# A helical minibinder on a histidine kinase-like ATPase domain

The surface this binder covers is built from helices. It has a nonpolar patch of methionine, isoleucine, alanine and leucine, bordered by acidic side chains and a few basic ones. The target is a histidine kinase/HSP90-like ATPase domain-containing protein from Bacillota, and the binder is a 71-residue helical miniprotein. All structures and changes in binding described here come from computation, not from measurement.

Target sequence: MNREKFNFIVPAKAENLSMVRLTTSAIASKSNFSIEKIEDLKLCISEICNIIIKSESSEVFNIEYFLESEEIEVSIVGLEKPKQELEDIEMSKMILKALIEDVTFSKDHIKIRLIV

Starting binder: SKKKLSDIEFAAAVIREVIRKIRKYDIKDEQDIKKIVKEVLKEFSKDANPSQRAIAEKGLEYLIKRLREQR

Predicted structure:
């Protein structure tokens, strides 16, 4: 299929969140998403990255983007072995669902799907 | 269950409206954010049961905590 794949890996540090947001914006802008949808995607990915930082579950942000003409799918891995338990994880999931309807929580990753 | 989805859907709708207003009016001051939270919660709670209100309140407390941490 005509599906573009982008892999983005950087140290899991707060200082790299702006780079994650900029990369997300650049990739999503290749399709016809509204500015509002792109901003929601960026906030959702930032929240997931913050979970990784706080739980110390990975040394890197490891993000896969799959881009099609009217859809972007983003998979963030590295959530399977948290060194610190997050008591607020269910509230964090609620915020993610408030931002984007199609968010899937798996054992080792979180997947986001956004349709134009 | 349908009951669980309704509680979560209510809380998400409340949180979404708060985020929308904060973004629309470019509000950054925590006291102003808290005023918006109270306003939106009051509006949505007119037809809410106690469970829906409690879950939404917890979600909004967490939102304020996250906004504090992102500064």
């Amino acid at each position: 299929m005509n599906r573009e794949k982008f892999n983005f890996i950087v140290p899991a540090k707060a200082e790299n969140l702006s780079m994650v947001r900029l990369t997300t914006s650049a990739i999503a802008s290749k399709s016809n998403f509204s500015i509002e949808k792109i901003e929601d995607l960026k906030l959702c990915i930032s929240e997931i990255c913050n979970i990784i930082i706080k739980s110390e579950s990975s040394e890197v942000f490891n993000i896969e983007y799959f881009l099609e003409s009217e859809e972007i799918e983003v998979s963030i891995v590295g959530l399977e072995k948290p060194k610190q338990e997050l008591e607020d994880i269910e509230m964090s999931k609620m915020i993610l669902k408030a931002l984007i309807e199609d968010v899937t929580f798996s054992k080792d990753h979180i997947k986001i799907r956004l349709i134009v | 269950s349908k009951k669980k989805l309704s509680d979560i859907e209510f809380a998400a709708a409340v949180i979404r409206e708060v985020i929308r207003k904060i973004r629309k009016y470019d509000i950054k001051d925590e006291q102003d954010i808290k005023k918006i939270v109270k306003e939106v919660l009051k509006e949505f709670s007119k037809d809410a049961n106690p469970s829906q209100r409690a879950i939404a309140e917890k979600g909004l407390e967490y939102l304020i905590k996250r906004l504090r941490e992102q500064r």

At the start, the binder's helix 1 lays Ala11, Ala12, Ile15 and Arg16 against the target's Met94 and Ala98, while its Arg23 forms a salt bridge with Asp40. On helix 3, Ile55, Tyr62 and Leu63 cover the target's Met91, Met94 and Ile95, and Lys65 and Arg66 pair with the target's Asp88 and Glu47, respectively. Every mutation is in the binder, and each variant is built on the best design so far and compared with it.

## Helix 3 and the surface around the target's Glu47

The first variant combines Arg16Ile, Arg66Tyr and Glu69Asp, and predicted binding is reduced. In the starting design, Arg16 hydrogen-bonds to the backbone of the target's Ala98, Arg66 pairs with Glu47, and Glu69 only grazes Lys54. The variant cannot be placed reliably, so its contacts are unknown. Isoleucine has no side-chain hydrogen-bond donor and tyrosine no positive charge, which makes either arginine replacement a plausible cause.

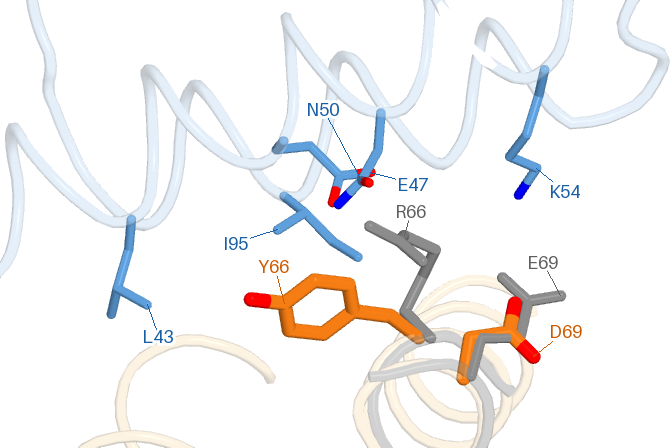
Arg66Tyr and Glu69Asp are overlaid on the earlier pose near the target's Glu47, Asn50 and Lys54, with old side chains gray, new ones orange and target residues blue. Dashes in these pictures mark polar contacts in a single prediction; the discussion ignores those that don't recur across predictions.

Tyr62His, on helix 3, leaves predicted binding essentially unchanged. Tyrosine rests against the target's Asp88, Met91 and Ile95. Histidine keeps the two nonpolar partners, gives up Asp88 and hydrogen-bonds to Glu47. The new bond may simply offset a smaller, more polar ring, and the starting design stays.

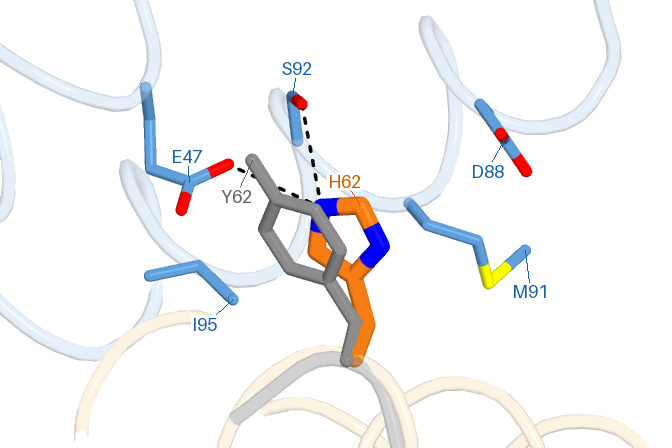
Tyr62His is shown with the target's Glu47, Asp88, Met91 and Ile95, the old binder overlaid on the new pose.

With Arg23His, Tyr62Lys and Arg66His together, predicted affinity is lower. No dependable pose emerges. Histidine is shorter than arginine and mostly neutral, so it is probably a poor partner for the target's Asp40 and Glu47, while lysine brings a charge to where a ring covered Met91 and Ile95. Any of these could contribute.

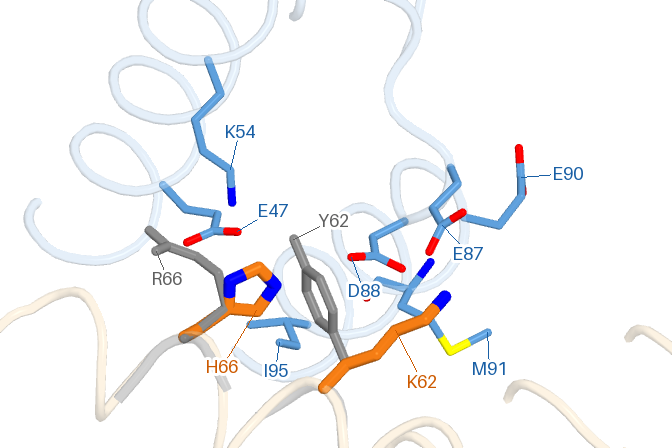
Tyr62Lys and Arg66His are overlaid on the earlier pose beside the target's Glu47, Asp88, Met91 and Ile95.

Gln70Ala, near the end of helix 3, makes no appreciable difference to predicted binding. Glutamine only brushes the target's Glu47 and Asn50, and alanine is just as marginal against Arg21. The glutamine apparently contributes little, and the mutation is not kept.

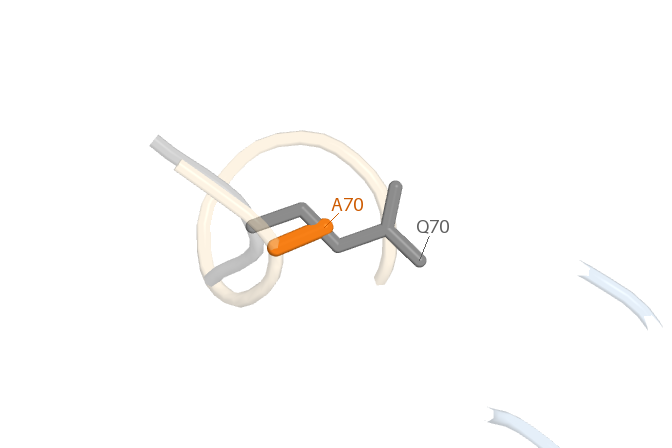
Gln70Ala is shown with the old binder overlaid on the new pose and no target residue close enough to draw.

Gly59Phe, Lys65Phe and Arg66Tyr, all on helix 3, are together predicted to weaken binding. The variant's position on the target is uncertain. Aromatic rings replace the charges that paired with the target's Asp88 and Glu47, and another ring may crowd Met91 and Met94, which glycine scarcely reaches. The starting design remains the best so far.

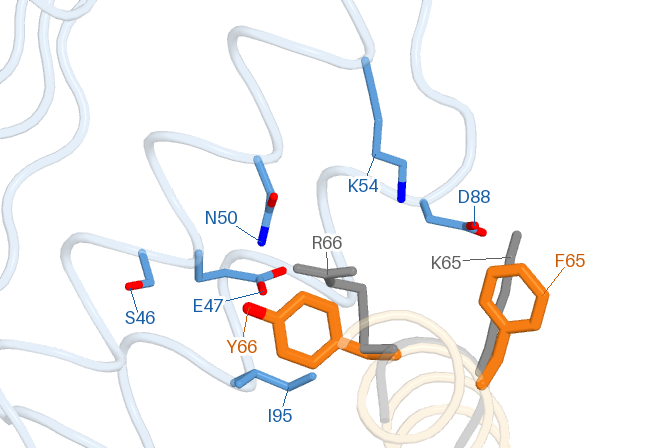
Lys65Phe and Arg66Tyr are overlaid on the earlier pose near the target's Glu47, Asn50 and Asp88.

Ile8Glu, Lys24Arg and Tyr62Phe give a large predicted gain. Positions 8 and 24, on helix 1, make no lasting target contact before or after. Phe62 covers the target's Asp88, Met91 and Ile95 just as tyrosine did. Elsewhere, the binder's Ala12 now meets Lys97, and Arg66 is no longer close to the like charge of Lys54. Removing a hydroxyl may make the ring easier to bury, but the contacts do not single out one mutation. All three are carried forward.

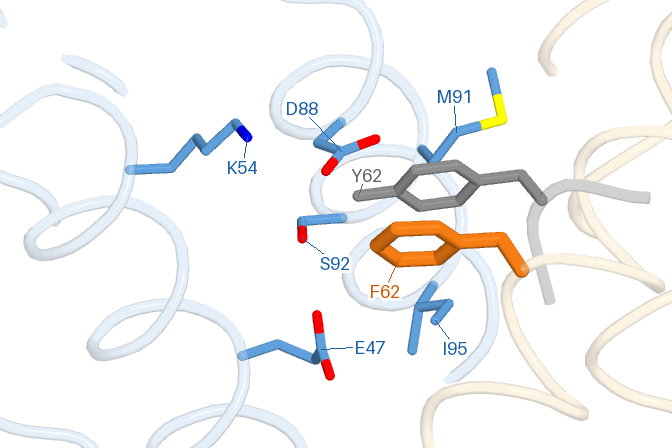
Tyr62Phe is shown among the target's Glu47, Asp88, Met91 and Ile95.

## Helix 1 and the target's Met94, Lys97 and Ala98

Ala11Arg, Ala12Glu and Arg16Ile bring a large predicted loss. Before the change, Ala11 lies against the target's Met94, Ala12 against Lys97 and Ala98, and Arg16 against Ala98. Afterwards, no arrangement of the complex can be trusted. Long charged side chains may fit badly on this close, largely nonpolar face, though the replacement of Arg16 could matter as much.

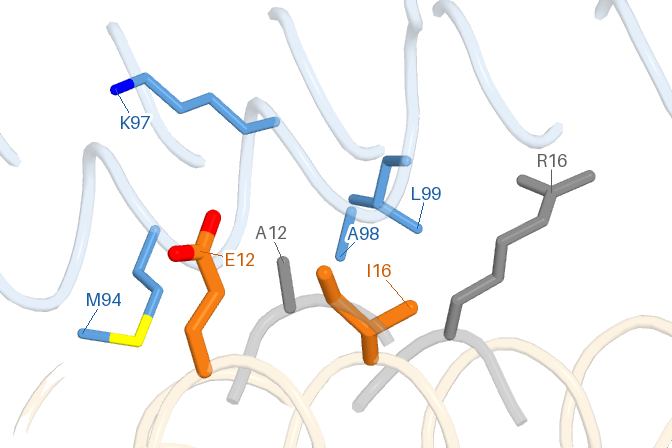
Ala12Glu and Arg16Ile are shown beside the target's Met94, Lys97, Ala98 and Leu99.

Ala12Ile alone is predicted to strengthen binding. Isoleucine keeps alanine's contacts with the target's Lys97 and Ala98 and also reaches Met94, suggesting that there is room here for more nonpolar bulk. Nearby, the binder's Glu8 gains a salt bridge with Lys97, and Arg16 hydrogen-bonds to that lysine's backbone. Arg23 also meets the target's Glu36, although Phe62 loses touch with Ile95. This becomes the best design so far.

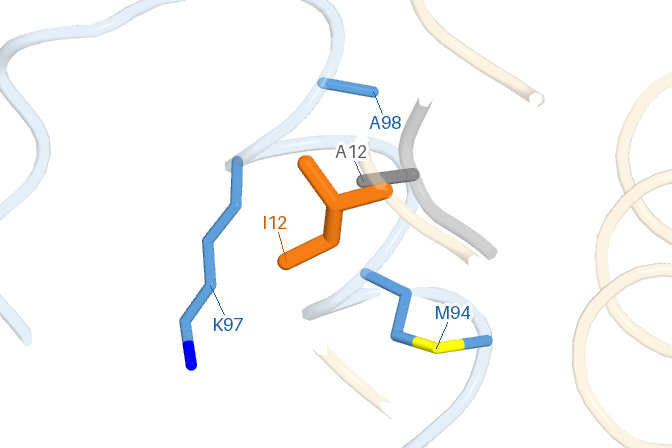
Ala12Ile is shown against the target's Met94, Lys97 and Ala98.

## The binder's middle helix

With Lys35Arg and Val37Ala, both on helix 2, predicted binding is improved. Neither position has a persistent target contact in either design, but the binder's Phe62 regains the target's Ile95. A small adjustment in how the binder's helices sit together is possible, though the contacts offer no direct explanation. Both mutations are kept.

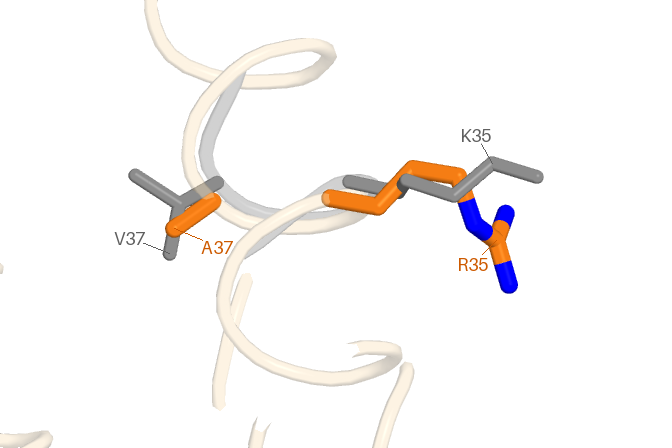
Lys35Arg and Val37Ala are shown with no target residue near enough to draw.

## The charged flank and the central patch

Arg23Leu with Gln70Tyr is predicted to diminish binding. Arg23 lies along the target's Glu36 and Glu39 and pairs with Asp40, whereas leucine retains only Glu36. Tyr70 trades glutamine's contact with the target's Arg21 for Leu43, Ser46 and a hydrogen bond to Glu47. These new contacts may be too little to repay the lost salt bridge, although the two mutations are not separated.

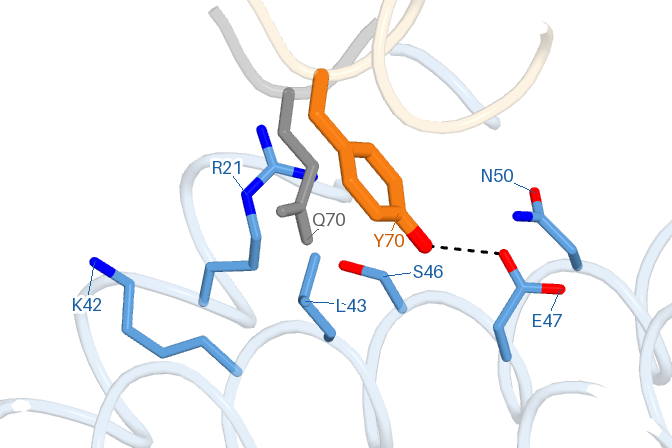
Gln70Tyr is shown with the target's Arg21, Leu43, Ser46 and Glu47.

For Arg16Val with Phe62Lys, predicted affinity is much lower, and the modelling settles on no convincing pose. Valine cannot reproduce arginine's hydrogen bonds to the backbone of the target's Lys97 and Ala98. Lysine might seem to suit the nearby Asp88, but it probably covers Met91 and Ile95 less well than a flat nonpolar ring.

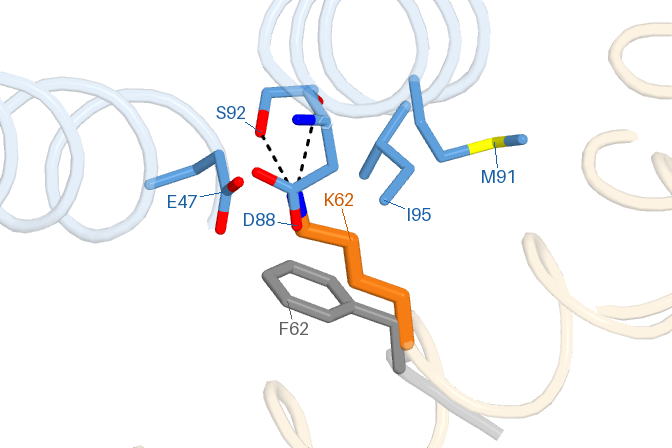
Phe62Lys is shown near the target's Glu47, Asp88, Met91 and Ile95.

The combination of Glu8Phe, Phe62Val and Gln70Leu sharply reduces predicted binding. Phe8 still touches the target's Met94 and adds Lys93, but the salt bridge with Lys97 is gone. Val62 reaches only Met91, where phenylalanine also covered Asp88, Ser92 and Ile95. Leu70 adds Leu43 to the existing Arg21 contact. Every replacement is hydrophobic, so the result suggests that size and charge pairing matter more than added oiliness.

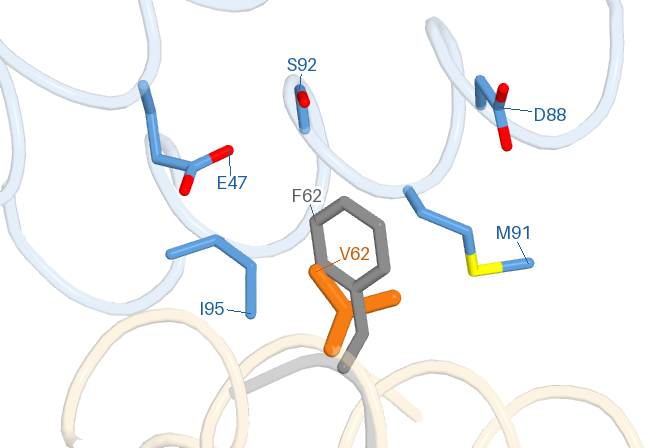
Phe62Val is shown with the target's Asp88, Met91, Ser92 and Ile95.

Ile19Thr, Gly59Ala and Gln70Met are together predicted to boost binding. Thr19, on helix 1, keeps isoleucine's contact with the target's Leu99, and Ala59, like glycine, hardly reaches Met91. Met70 extends beyond Arg21 to Lys42 and Leu43. In helix 1, Ile15 gains the target's Met94 as Ala11 draws away from it. Methionine's flexible chain may fit this edge well, and alanine generally steadies a helix better than glycine, but the credit cannot be divided. All three join the best design so far.

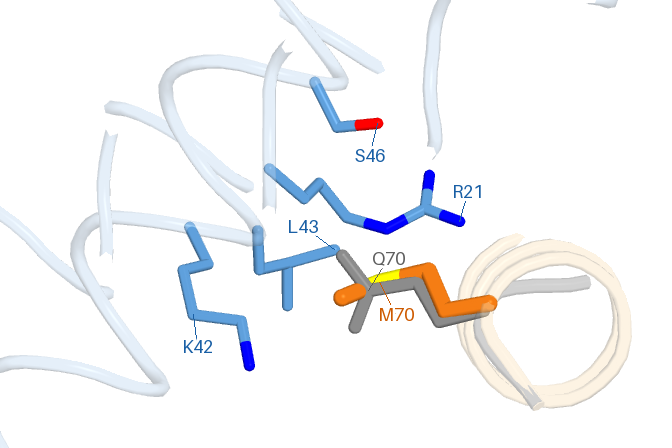
Gln70Met is shown beside the target's Arg21, Lys42, Leu43 and Ser46.

Ala11Gln, Arg24Ile and Phe62Tyr cause a large loss in predicted binding. Gln11 presses on the target's Met94, which alanine only skimmed, while the binder's Ile55 loses that residue. Ile24 gives up arginine's faint contact with Glu36. Tyr62 stays on Met91 and Ile95, leaves Asp88, and hydrogen-bonds to Glu47 and Ser92. As with histidine earlier, hydrogen bonding from position 62 brings no evident advantage, perhaps because those polar groups must first shed water. The other two mutations may share in the loss.

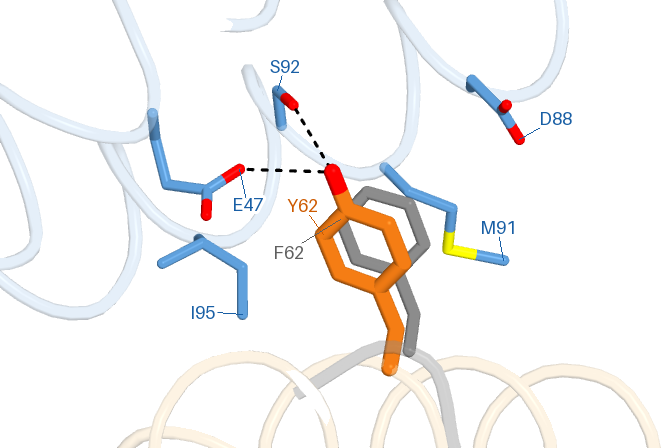
Phe62Tyr is shown with the target's Glu47, Met91, Ser92 and Ile95.

## The binder's arginines and their target partners

Arg66His by itself makes predicted affinity much lower. Histidine still lies against the target's Glu47 and Asn50 and hydrogen-bonds to Glu47 and Lys54, but the salt bridge disappears. Farther away, the binder's Ile15 loses Met94 and its Arg23 loses Glu39. Because this is a single mutation, it is good evidence that arginine's charge and reach matter here in a way that neutral hydrogen bonds do not replace.

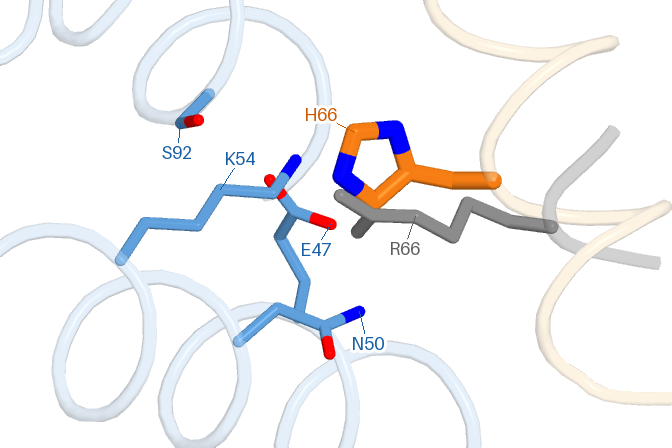
Arg66His is shown with the target's Glu47, Asn50 and Lys54.

When Arg16Met is paired with Leu67Ala, predicted binding is greatly reduced. Methionine keeps the contact with the target's Ala98 but cannot hydrogen-bond to the backbone of Lys97 and Ala98 as arginine does. Along the same helix, Thr19 loses the target's Leu99 and Arg23 loses Glu39. Leu67, on helix 3, had only a glancing contact with Leu43, and alanine has none. Arg16 is therefore the likelier source of the loss, though Leu67 could help support the binder's fold.

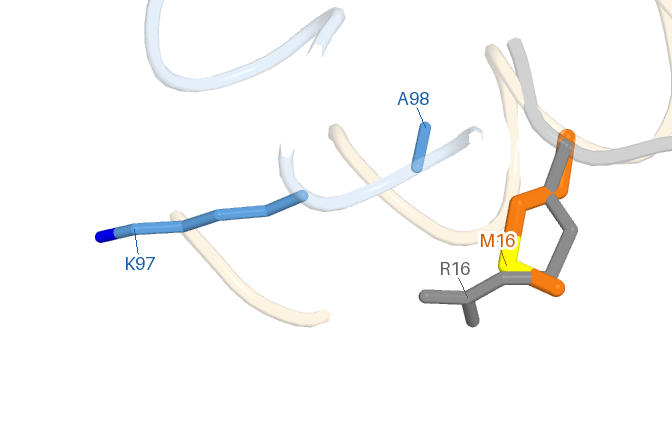
Arg16Met is shown next to the target's Lys97 and Ala98.

Arg23Ile, Arg24Leu and Ile55Phe are predicted to weaken binding greatly. Ile23 still touches the target's Glu36 and Glu39, but loses both the Asp40 salt bridge and the hydrogen bond to the Glu39 backbone. Leu24 makes no stable target contact. Phe55 adds Met91 to its Met94 contact, while the binder's Ile15 loses Met94. Removing positive charge beside an acidic cluster is a plausible cause, as is crowding by the new ring.

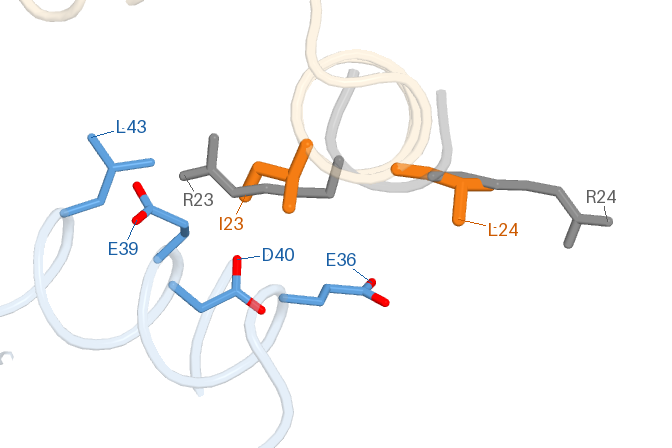
Arg23Ile and Arg24Leu are shown beside the target's Glu36, Glu39, Asp40 and Leu43.

## What this target wants from a binder

The best design overall carries Ile8Glu, Ala12Ile, Ile19Thr, Lys24Arg, Lys35Arg, Val37Ala, Gly59Ala, Tyr62Phe and Gln70Met. Its modelled interface is well defined, and its predicted binding is far stronger than that of the starting design.

Final binder: SKKKLSDEEFAIAVIREVTRKIRRYDIKDEQDIKRIAKEVLKEFSKDANPSQRAIAEKALEFLIKRLREMR

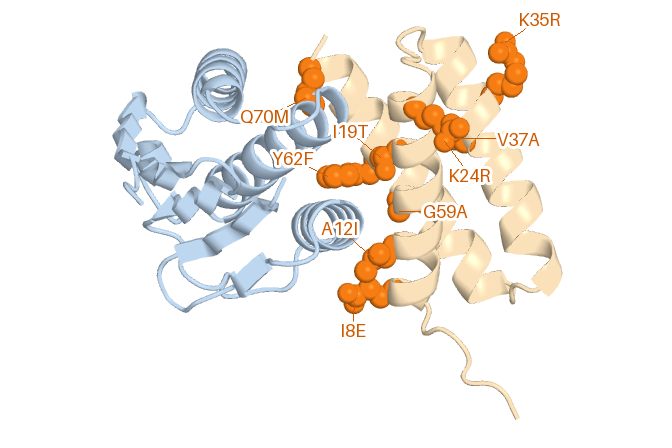
The whole final complex is shown with the target pale blue, the binder pale orange, and side chains that differ from the start as orange spheres.

The predictions favor a nonpolar center. The binder's Ile12, Ile15 and Ile55 gather around the target's Met94, Phe62 covers Met91 and Ile95, and Leu63 adds to the cover on Ile95. Thr19 meets the target's Leu99, and Met70 reaches Leu43 at the edge. Of these choices, only isoleucine at position 12 is supported by a gain from a single mutation.

Around that center, they favor long charged side chains with specific partners: Arg66 for the target's Glu47, Arg23 for Asp40, and Arg16 for the backbone of Lys97 and Ala98. The binder's Glu8 and Lys58 add salt bridges to the target's Lys97 and Glu87, respectively.

Every variant that replaces Arg16, Arg23 or Arg66 has lower predicted affinity, though only position 66 is tested alone. The predictions thus argue against swapping these arginines for neutral residues and, more tentatively, against a small or charged side chain at position 62 or a long polar one at position 11.